# Side-chain replacements in an antibody against a snail lectin-like protein

The target is C-type lectin 1-like from Pomacea canaliculata, possibly a single domain of it: MRMWISFCVLVVLALLERQSTHAGFTWREPLCRSIPLVGFGDTLHYWNRYGNSCYVYIYHTLEYQYAQRYCNKLNASIVEINDEKENADVSRYVQIMSDEHNDTWIGINRLSKHVWVFGTDRTPLTFYKWDDYEPNVCGSCVVFRKTDKWFVQVCEQSKTFVCEQPYVE

The starting binder is an antibody Fv: VH: EVQLQQSGAELVKPGASVKLSCKASGYNFIFSDMHWVKQRPGQGLEWIGLIMIFLDDTYYNEKFKTRATLTVDKSSSTAYMQLSSLTSEDSAVYYCARAAIRRSGHESFVWGTGTTVTVSS VL: QIVLTQSPALMAASPGEKVTITCSVSSSSIDIPIHWYQQKSETSPKPWIYGTSKLESGVPIRFSGSGSGTSYSLTISSLEAEDAATYYCQQNLSRPSTFGGGTKLEIK

A model of the two together, with the target as the first chain:
């Protein structure tokens, strides 16, 4: 028994150490600790850092324009996805935070008549991650759902959302 | 523990106004929306509107939009509803209700104690 | 606006019977989270079921919620006398928030 336990412990420690050495691929989500916490009901939440930005998932459901105003009051905007890496990081964050994988606003819309743009700066997009059969002709706002793919939604529906602001030392 | 303590019963005359209060405790008042609901005796529930406290903005049911005014005092965690031009149809119990935000993104109501308003000449 | 129609408006059942209360959604191509409240005479509505199927803390396990699309229900597997109340369904996804007309459940 004692010899068997010692052998299993060494094997487990070697596997854990191998996983820790291999854990150049495991990570802890860094926090943006200098930014005030956001309260939802009874809990306070840190902003999470990915690259050069800070993100917070807002469980409160709001229509797109109210969600943008909400983020603006936090000195942020609804998340603006610029490239594949950001899409992967933010969609994974949403998948972790959303228990039901409900629709979550991202900061992309076509409230102007012609092109998909980021919210307030109205920059046309060059990166897209549409799901199959998207973009739907009905709707002017965009969500994550279960995956890293984008879906069109009616902006007057109430959805959770992610706020983004630049990381500043 | 979440508590929404509403003001006491009101007896008012037709054409008058009433201002009802709802004192909140046990949660972060600013980051939850406050809703108001009317219930006439023996009848169902009718949504009046909400105040989005963090956004300093309101949304009203069209039936009440011209007569109801929702406000808050953030420092005392108190919500108010003023209802003007009262008629006998406004005799009801009025509830405030907090939208309880779930990790699932669902927002269901936790109800206040209710205030009975009676409009009589 | 989204109209919720509850059925039946009034029902009576004996202790031990299975009870089902329905809430129909006027028109929707997607699932809508339906919340349920229990209201007893002279009291405020109590949170009962949220997100269609999730029981609030302290709600007896004989209660369940289910549904999708345009049809949702609250079920009591074995009625108890304390379950006599009016039950309301609600949607709070789209504004204005709306309620069903209520189902008054009485004990025979």
């Amino acid at each position: 028994m004692r010899m068997w336990i010692s052998f299993c412990v060494l094997v487990v420690l070697a596997l854990l150490e191998r996983q820790s050495t291999h854990a150049g691929f495991t990570w802890r989500e860094p926090l943006c600790r200098s930014i005030p916490l956001v309260g939802f009901g009874d809990t306070l939440h840190y902003w999470n850092r990915y690259g050069n930005s800070c993100y917070v998932y807002i469980y409160h459901t709001l229509e797109y324009q109210y969600a943008q105003r909400y983020c603006n009051k936090l000195n942020a905007s609804i998340v603006e996805i610029n490239d594949e890496k950001e899409n992967a990081d933010v969609s994974r964050y949403v998948q972790i935070m959303s228990d039901e994988h409900n629709d979550t606003w991202i900061g992309i819309n076509r409230l102007s008549k012609h092109v998909w743009v980021f919210g307030t700066d109205r920059t046309p997009l060059t990166f897209y991650k549409w799901d199959d059969y998207e973009p739907n002709v009905c709707g002017s706002c965009v969500v994550f759902r279960k995956t890293d793919k984008w879906f069109v939604q009616v902006c007057e529906q109430s959805k959770t959302f992610v706020c983004e602001q630049p990381y500043v030392e | 523990e979440v508590q929404l303590q509403q003001s006491g019963a009101e007896l008012v005359k037709p054409g008058a106004s009433v201002k009802l209060s709802c004192k909140a405790s046990g949660y972060n008042f600013i980051f939850s929306d406050m809703h108001w609901v009317k219930q006439r005796p023996g009848q169902g529930l009718e949504w009046i509107g909400l105040i989005m406290i963090f956004l300093d903005d309101t949304y009203y049911n069209e039936k009440f939009k011209t007569r109801a005014t929702l406000t808050v005092d953030k420092s005392s965690s108190t919500a108010y509803m003023q209802l003007s031009s009262l008629t006998s149809e406004d005799s009801a119990v009025y509830y405030c209700a907090r939208a309880a935000i779930r990790r699932s993104g669902h927002e269901s109501f936790v109800w206040g104690t209710g205030t009975t308003v009676t409009v009589s000449s | 606006q989204i109209v919720l129609t509850q059925s039946p408006a009034l029902m009576a059942a004996s202790p031990g019977e299975k009870v089902t209360i329905t809430c129909s959604v006027s028109s929707s191509s997607i699932d809508i989270p339906i919340h349920w409240y229990q209201q007893k005479s002279e009291t405020s509505p109590k949170p009962w079921i949220y997100g269609t199927s999730k029981l609030e803390s302290g709600v007896p396990i004989r209660f369940s919620g289910s549904g999708s699309g345009t049809s949702y229900s609250l079920t009591i597997s074995s009625l108890e006398a304390e379950d006599a109340a009016t039950y309301y369904c609600q949607q709070n996804l789209s504004r204005p928030s709306t309620f069903g007309g209520g189902t008054k459940l009485e004990i025979k």

Heavy and light chain residues carry the prefixes H: and L:, and target residues carry none. Numbering runs sequentially along each chain. All structures and outcomes here are model predictions, plausible but never measured.

The site combines a helix bearing Y66, R69, Y70, K73 and L74 with neighbouring loops and strands. At the start, CDR-H2 lies against this helix and CDR-H1 meets G39 and G41. CDR-H3 reaches Y59, H60, T61 and the acidic D99 and E100, while the light chain contacts E100 and S158. Each step is compared with the parent, the best design so far.

## Step 1: H:L55->W + H:H106->Q

Does H:L55->W + H:H106->Q make the antibody a weaker binder? Yes, it is predicted to be far weaker, and the parent stays.

In the parent, H:L55 of CDR-H2 nestles against Y66, R69 and Y70 and hydrogen-bonds to R69 through its backbone. H:H106 of CDR-H3 rests on E100. The variant cannot be placed reliably on the target. Tryptophan may be too bulky for the leucine's space, but either replacement could be responsible.

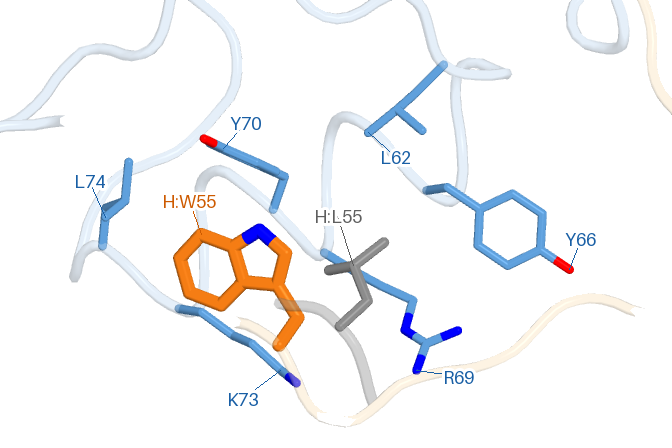
H:L55->W near Y66, R69 and Y70, with the old side chain gray, the new one orange and target residues blue. Dashes in these pictures mark polar contacts in a single prediction; the discussion ignores those that don't recur across predictions.

## Step 2: H:F54->Y + H:S104->N

Does H:F54->Y + H:S104->N strengthen or weaken the complex? Neither, in the model, so the parent is kept.

H:F54 lies on Y70, K73 and L74, with a backbone hydrogen bond to K73. Tyrosine keeps only the packing on Y70 and K73, and the H:D56 salt bridge to K73 is lost. In CDR-H3, asparagine reproduces serine's packing on E100 and backbone bond to N102. New heavy-chain contacts with F40, G41 and D42 may offset the losses.

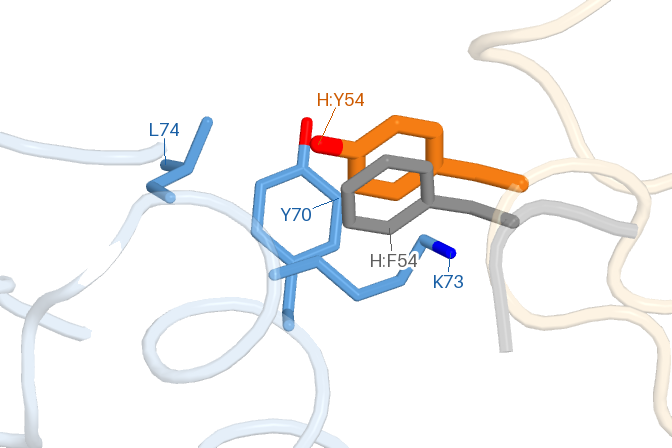
H:F54->Y beside Y70, K73 and L74.

## Step 3: H:L55->W + H:D56->E

With H:L55->W + H:D56->E in the binder, would the complex be more or less stable? Much less stable, by prediction, and both are dropped.

These neighbours hold the helix through leucine's packing and aspartate's salt bridge to K73. Glutamate keeps the charge on a longer arm, yet no trustworthy pose emerges. The tryptophan shared with step 1 is the likelier cause, though neither step isolates it.

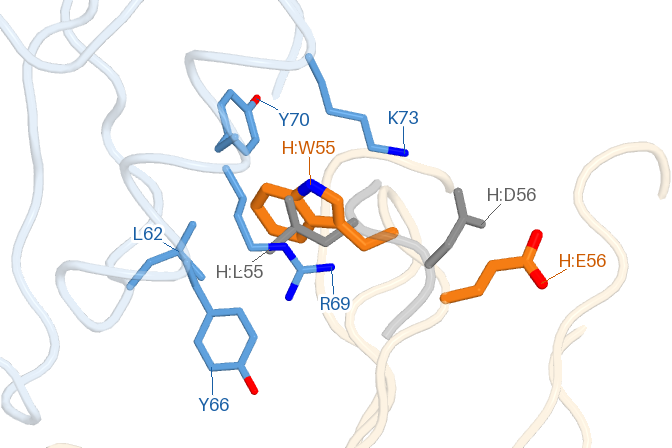
H:L55->W + H:D56->E near Y66, R69, Y70 and K73.

## Step 4: H:F54->E

Is H:F54->E neutral for binding? No, it is predicted to be highly detrimental, and the parent stands.

The phenyl ring covers Y70, K73 and L74. Glutamate might seem a partner for K73, but the binder shifts and leaves it only grazing G39. H:L55 and H:D57 stop packing on R69, and H:D56 loses its salt bridge to K73. The loop's wider loss of grip probably matters more than the missing ring alone.

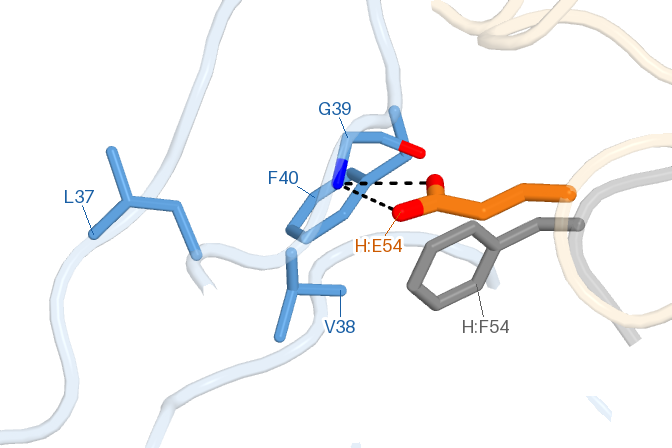
H:F54->E near L37, V38, G39 and F40, with the parent superimposed on the variant's pose.

## Step 5: H:Y27->V + H:R98->K

What does H:Y27->V + H:R98->K mean for binding? Predicted binding is essentially unaltered, so neither is carried forward.

H:Y27 in CDR-H1 and H:R98 at the base of CDR-H3 only brush G41 and D42. Valine remains marginal, while lysine forms a salt bridge with D42. H:R103 also gains hydrogen bonds to the backbone of I96 and M97. The contacts do not explain why these additions bring no benefit.

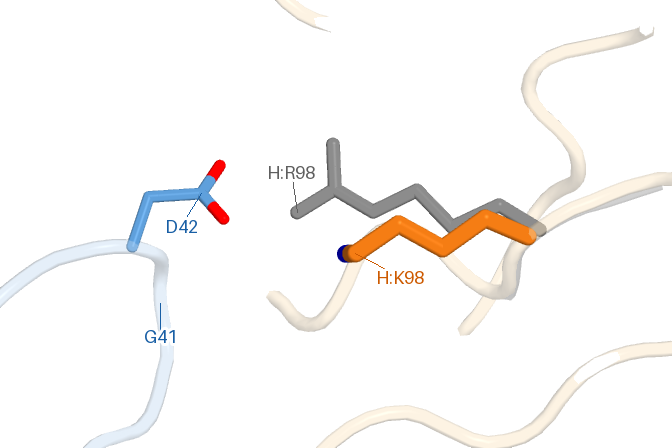
H:R98->K beside G41 and D42.

## Step 6: H:L55->Y

What's the binding verdict on H:L55->Y? Strongly unfavorable: predicted binding is far weaker, and leucine stays.

This replacement alone leaves the model without a dependable pose. Leucine's compact, branched side chain fits among Y66, R69 and Y70, where a long, rigid aromatic group probably cannot. That reading also suits the tryptophan variants.

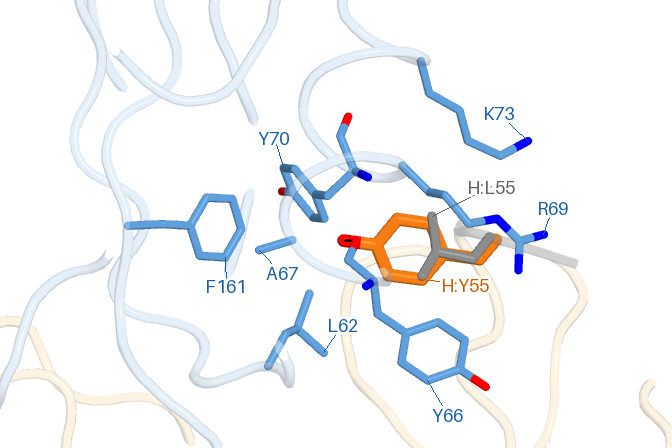
H:L55->Y near L62, Y66, R69 and Y70.

## Step 7: H:F31->S + L:L93->N

Does H:F31->S + L:L93->N make the antibody a weaker binder? No, a stronger one by prediction, and this variant becomes the parent.

In CDR-H1, phenylalanine rests on G39, whereas the small serine sits against F40. In CDR-L3, asparagine keeps leucine's backbone hydrogen bond to S158 and adds a backbone-to-backbone link with it. H:I101 now packs on G41, and H:R103 bonds to the backbone of M97. Less bulk at H:31 may allow closer seating, and asparagine may suit the polar loop around S158, but their contributions cannot be separated.

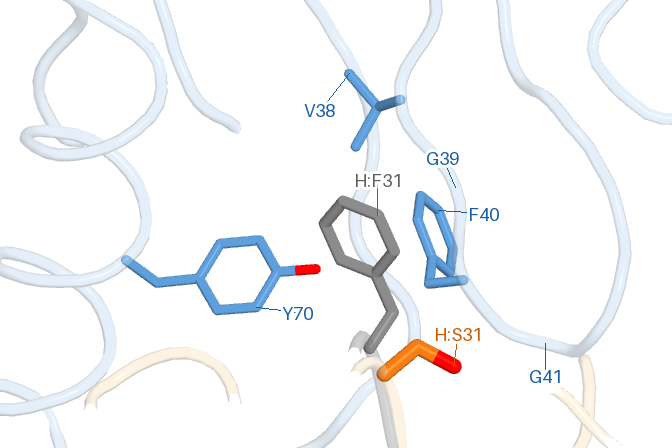
H:F31->S near G39, F40 and G41.

## Step 8: H:Y59->R

Does H:Y59->R strengthen or weaken the complex? It is predicted to do neither, and the step 7 parent remains.

This tyrosine of CDR-H2 hardly reaches Y66. Arginine packs on Y66 and forms a salt bridge with E63. However, the contacts of H:S31 with F40, H:I101 with G41 and H:R103 with M97 disappear, so the local gain seems to be paid for elsewhere.

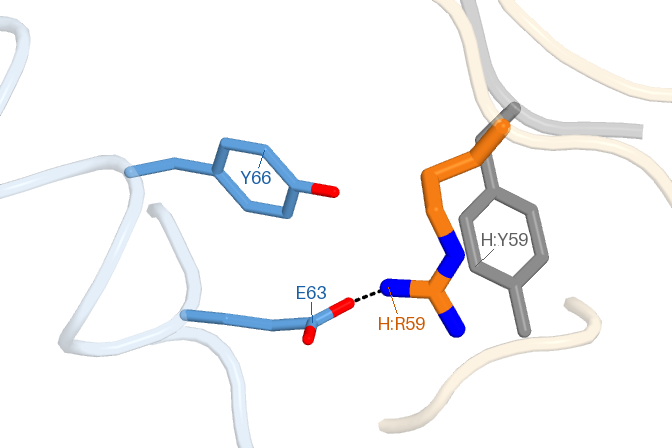
H:Y59->R beside E63 and Y66.

## Step 9: H:F54->K + H:S104->L

Would H:F54->K + H:S104->L leave the complex more or less stable? The model expects it to be far less stable, and neither is adopted.

The parent has phenylalanine against the helix and serine against E100, and the variant has no convincing pose. Lysine could be repelled by K73 and R69, while leucine puts a greasy group beside the acidic D99 and E100. Either mismatch, or both, may be to blame.

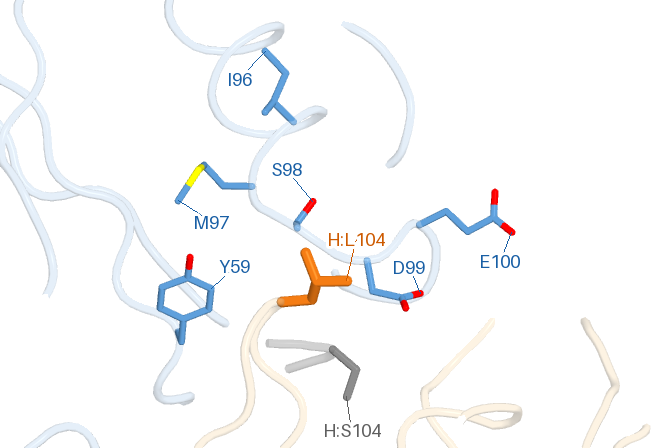
H:S104->L near Y59, D99 and E100.

## Step 10: L:R95->K

Is L:R95->K a neutral change for binding? No, it is predicted to be beneficial, and it joins the parent.

In CDR-L3, arginine only skims L62, E63 and Y66. Lysine packs on E63 and Y66, and engages E63 through both a salt bridge and a backbone hydrogen bond. Its neighbour L:S94 gains a bond to the backbone of E156. Since the charge is unchanged, the benefit probably comes from fit, with a slim amine settling where the broad guanidinium group does not.

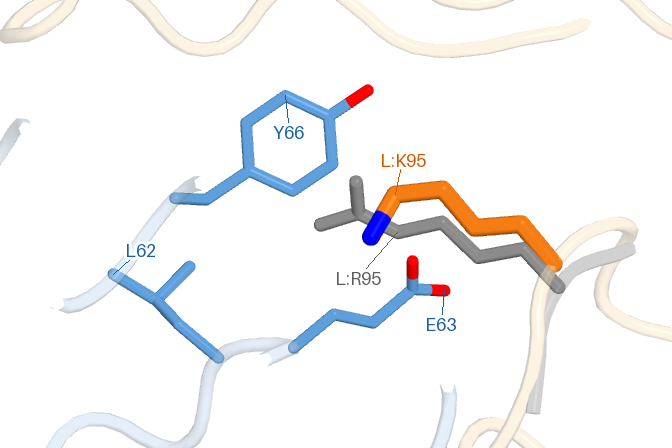
L:R95->K beside L62, E63 and Y66.

## Step 11: H:L55->W

What does H:L55->W on its own mean for binding? Predicted binding is greatly reduced, and the step 10 parent is retained.

Leucine still packs on Y66, R69 and Y70 in this parent, and tryptophan again leaves no credible pose. This replacement is sufficient by itself, which supports the inference that the spot has no room for a large ring.

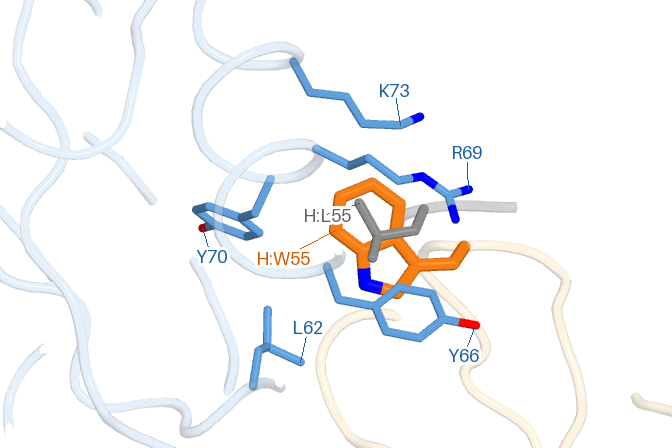
H:L55->W near Y66, R69, Y70 and K73.

## Step 12: H:F54->W

What's the binding verdict on H:F54->W? Indifferent: no real change is predicted, so phenylalanine stays.

Tryptophan preserves the packing on Y70 and K73 and the backbone bond to K73, and extends to L74. Meanwhile L:K95 stops packing on E63 and Y66, and L:S94 loses its bond to E156. Position H:54 appears roomier than H:55, but filling it brings no net gain.

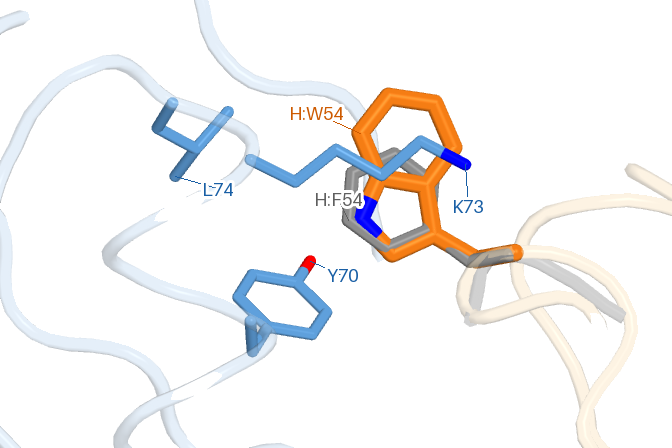
H:F54->W beside Y70, K73 and L74.

## Step 13: H:F54->D

Does H:F54->D make the antibody a weaker binder? No, predicted binding is about the same, and the parent is unchanged.

Aspartate gives up the ring's packing but keeps the backbone bond to K73. The links from H:D56 to K73, L:N93 to Q157 and L:S94 to E156 also go, and the contacts do not explain why this costs so little. A ring is evidently dispensable here. The contrast with glutamate could reflect side-chain length or the different parent.

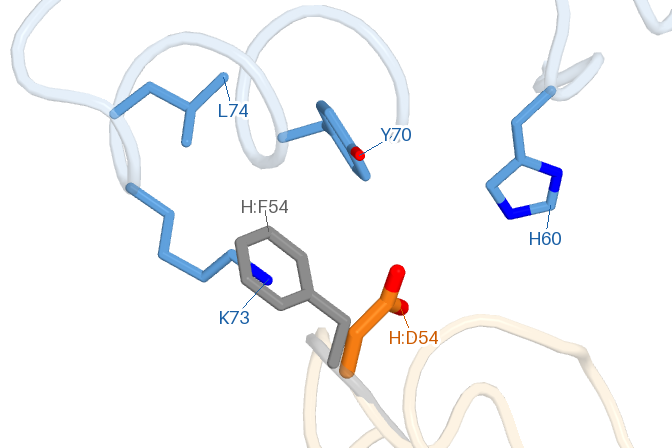
H:F54->D near Y70, K73 and L74.

## Step 14: L:S94->R

Does L:S94->R strengthen or weaken the complex? Neither, according to the model, and serine is kept.

Serine hydrogen-bonds to Q157 and the backbone of E156. Arginine lies against both residues instead, without forming a salt bridge to E156. The bonds from L:N93 to Q157 and from the L:K95 backbone to E63 are lost, as is the packing of H:R103 on D99. The new packing may roughly compensate.

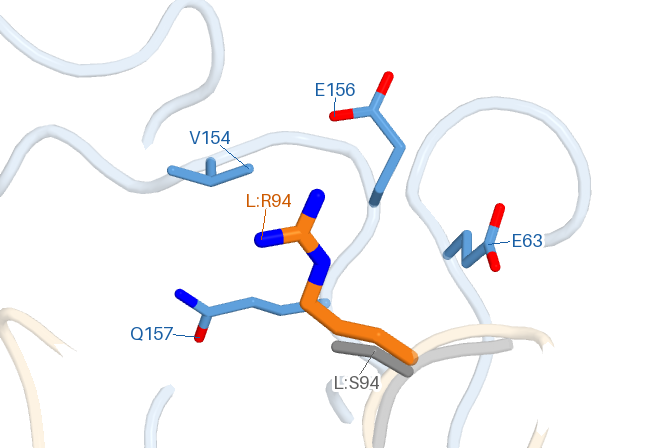
L:S94->R beside E156 and Q157.

## Step 15: H:G105->S + L:N92->T

With H:G105->S + L:N92->T in the binder, would the complex be more or less stable? Less stable, the model predicts, so both are set aside.

H:G105 in CDR-H3 has glancing contact with Y59, T61, N102 and T160, and serine adds only a faint touch on Y57. Threonine, like L:N92, scarcely meets S158. The losses fall on their neighbours: H:S104 stops packing on E100, L:S94 loses its bond to E156, and L:K95 its backbone bond to E63. Either replacement may disturb the shape of its loop.

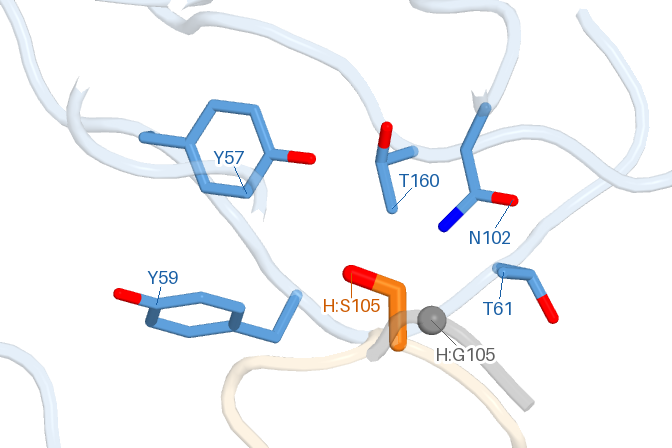
H:G105->S near Y57, Y59, T61, N102 and T160.

## The best design

The best design is the step 10 variant, carrying H:F31->S + L:L93->N + L:R95->K. It is predicted to bind far better than the start, with a confidently modelled interface.

Its sequence is: VH: EVQLQQSGAELVKPGASVKLSCKASGYNFISSDMHWVKQRPGQGLEWIGLIMIFLDDTYYNEKFKTRATLTVDKSSSTAYMQLSSLTSEDSAVYYCARAAIRRSGHESFVWGTGTTVTVSS VL: QIVLTQSPALMAASPGEKVTITCSVSSSSIDIPIHWYQQKSETSPKPWIYGTSKLESGVPIRFSGSGSGTSYSLTISSLEAEDAATYYCQQNNSKPSTFGGGTKLEIK

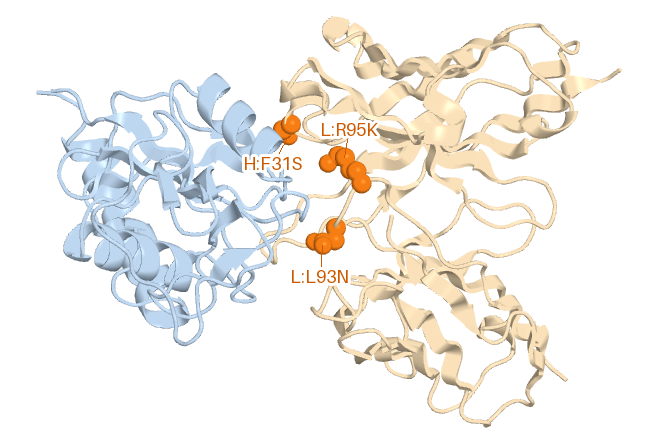
The whole final complex, with the target pale blue, the binder pale orange and side chains that differ from the start as orange spheres.

## What this target wants from a binder

On the helix, the predictions favor leucine at H:55 against Y66, R69 and Y70, with H:M52 on Y66 and the acidic H:D56 and H:D57 facing K73 and R69. Position H:54 is more permissive: phenylalanine, tryptophan, aspartate and, in a paired change, tyrosine fare about as well as their parents.

CDR-H3 holds the loops with hydrophobic H:I101 on G41, Y59 and H60, and with H:E107 hydrogen-bonding to H60 and T61. A small polar residue at H:104 sits well on E100. Positive side chains meet the target's acids, with H:R98 at D42, H:R103 at D99 and L:K54 at E100.

The predicted gains come from lysine at L:95, against E63 and Y66, and from serine at H:31 together with asparagine at L:93, which engages Q157 and S158.

Above all, the predictions argue against large aromatics at H:55. They also disfavor glutamate at H:54, at least in the starting design, and the pairs H:F54->K + H:S104->L and H:G105->S + L:N92->T. An added salt bridge does not guarantee better predicted binding, so judge each replacement by its effect across the whole interface.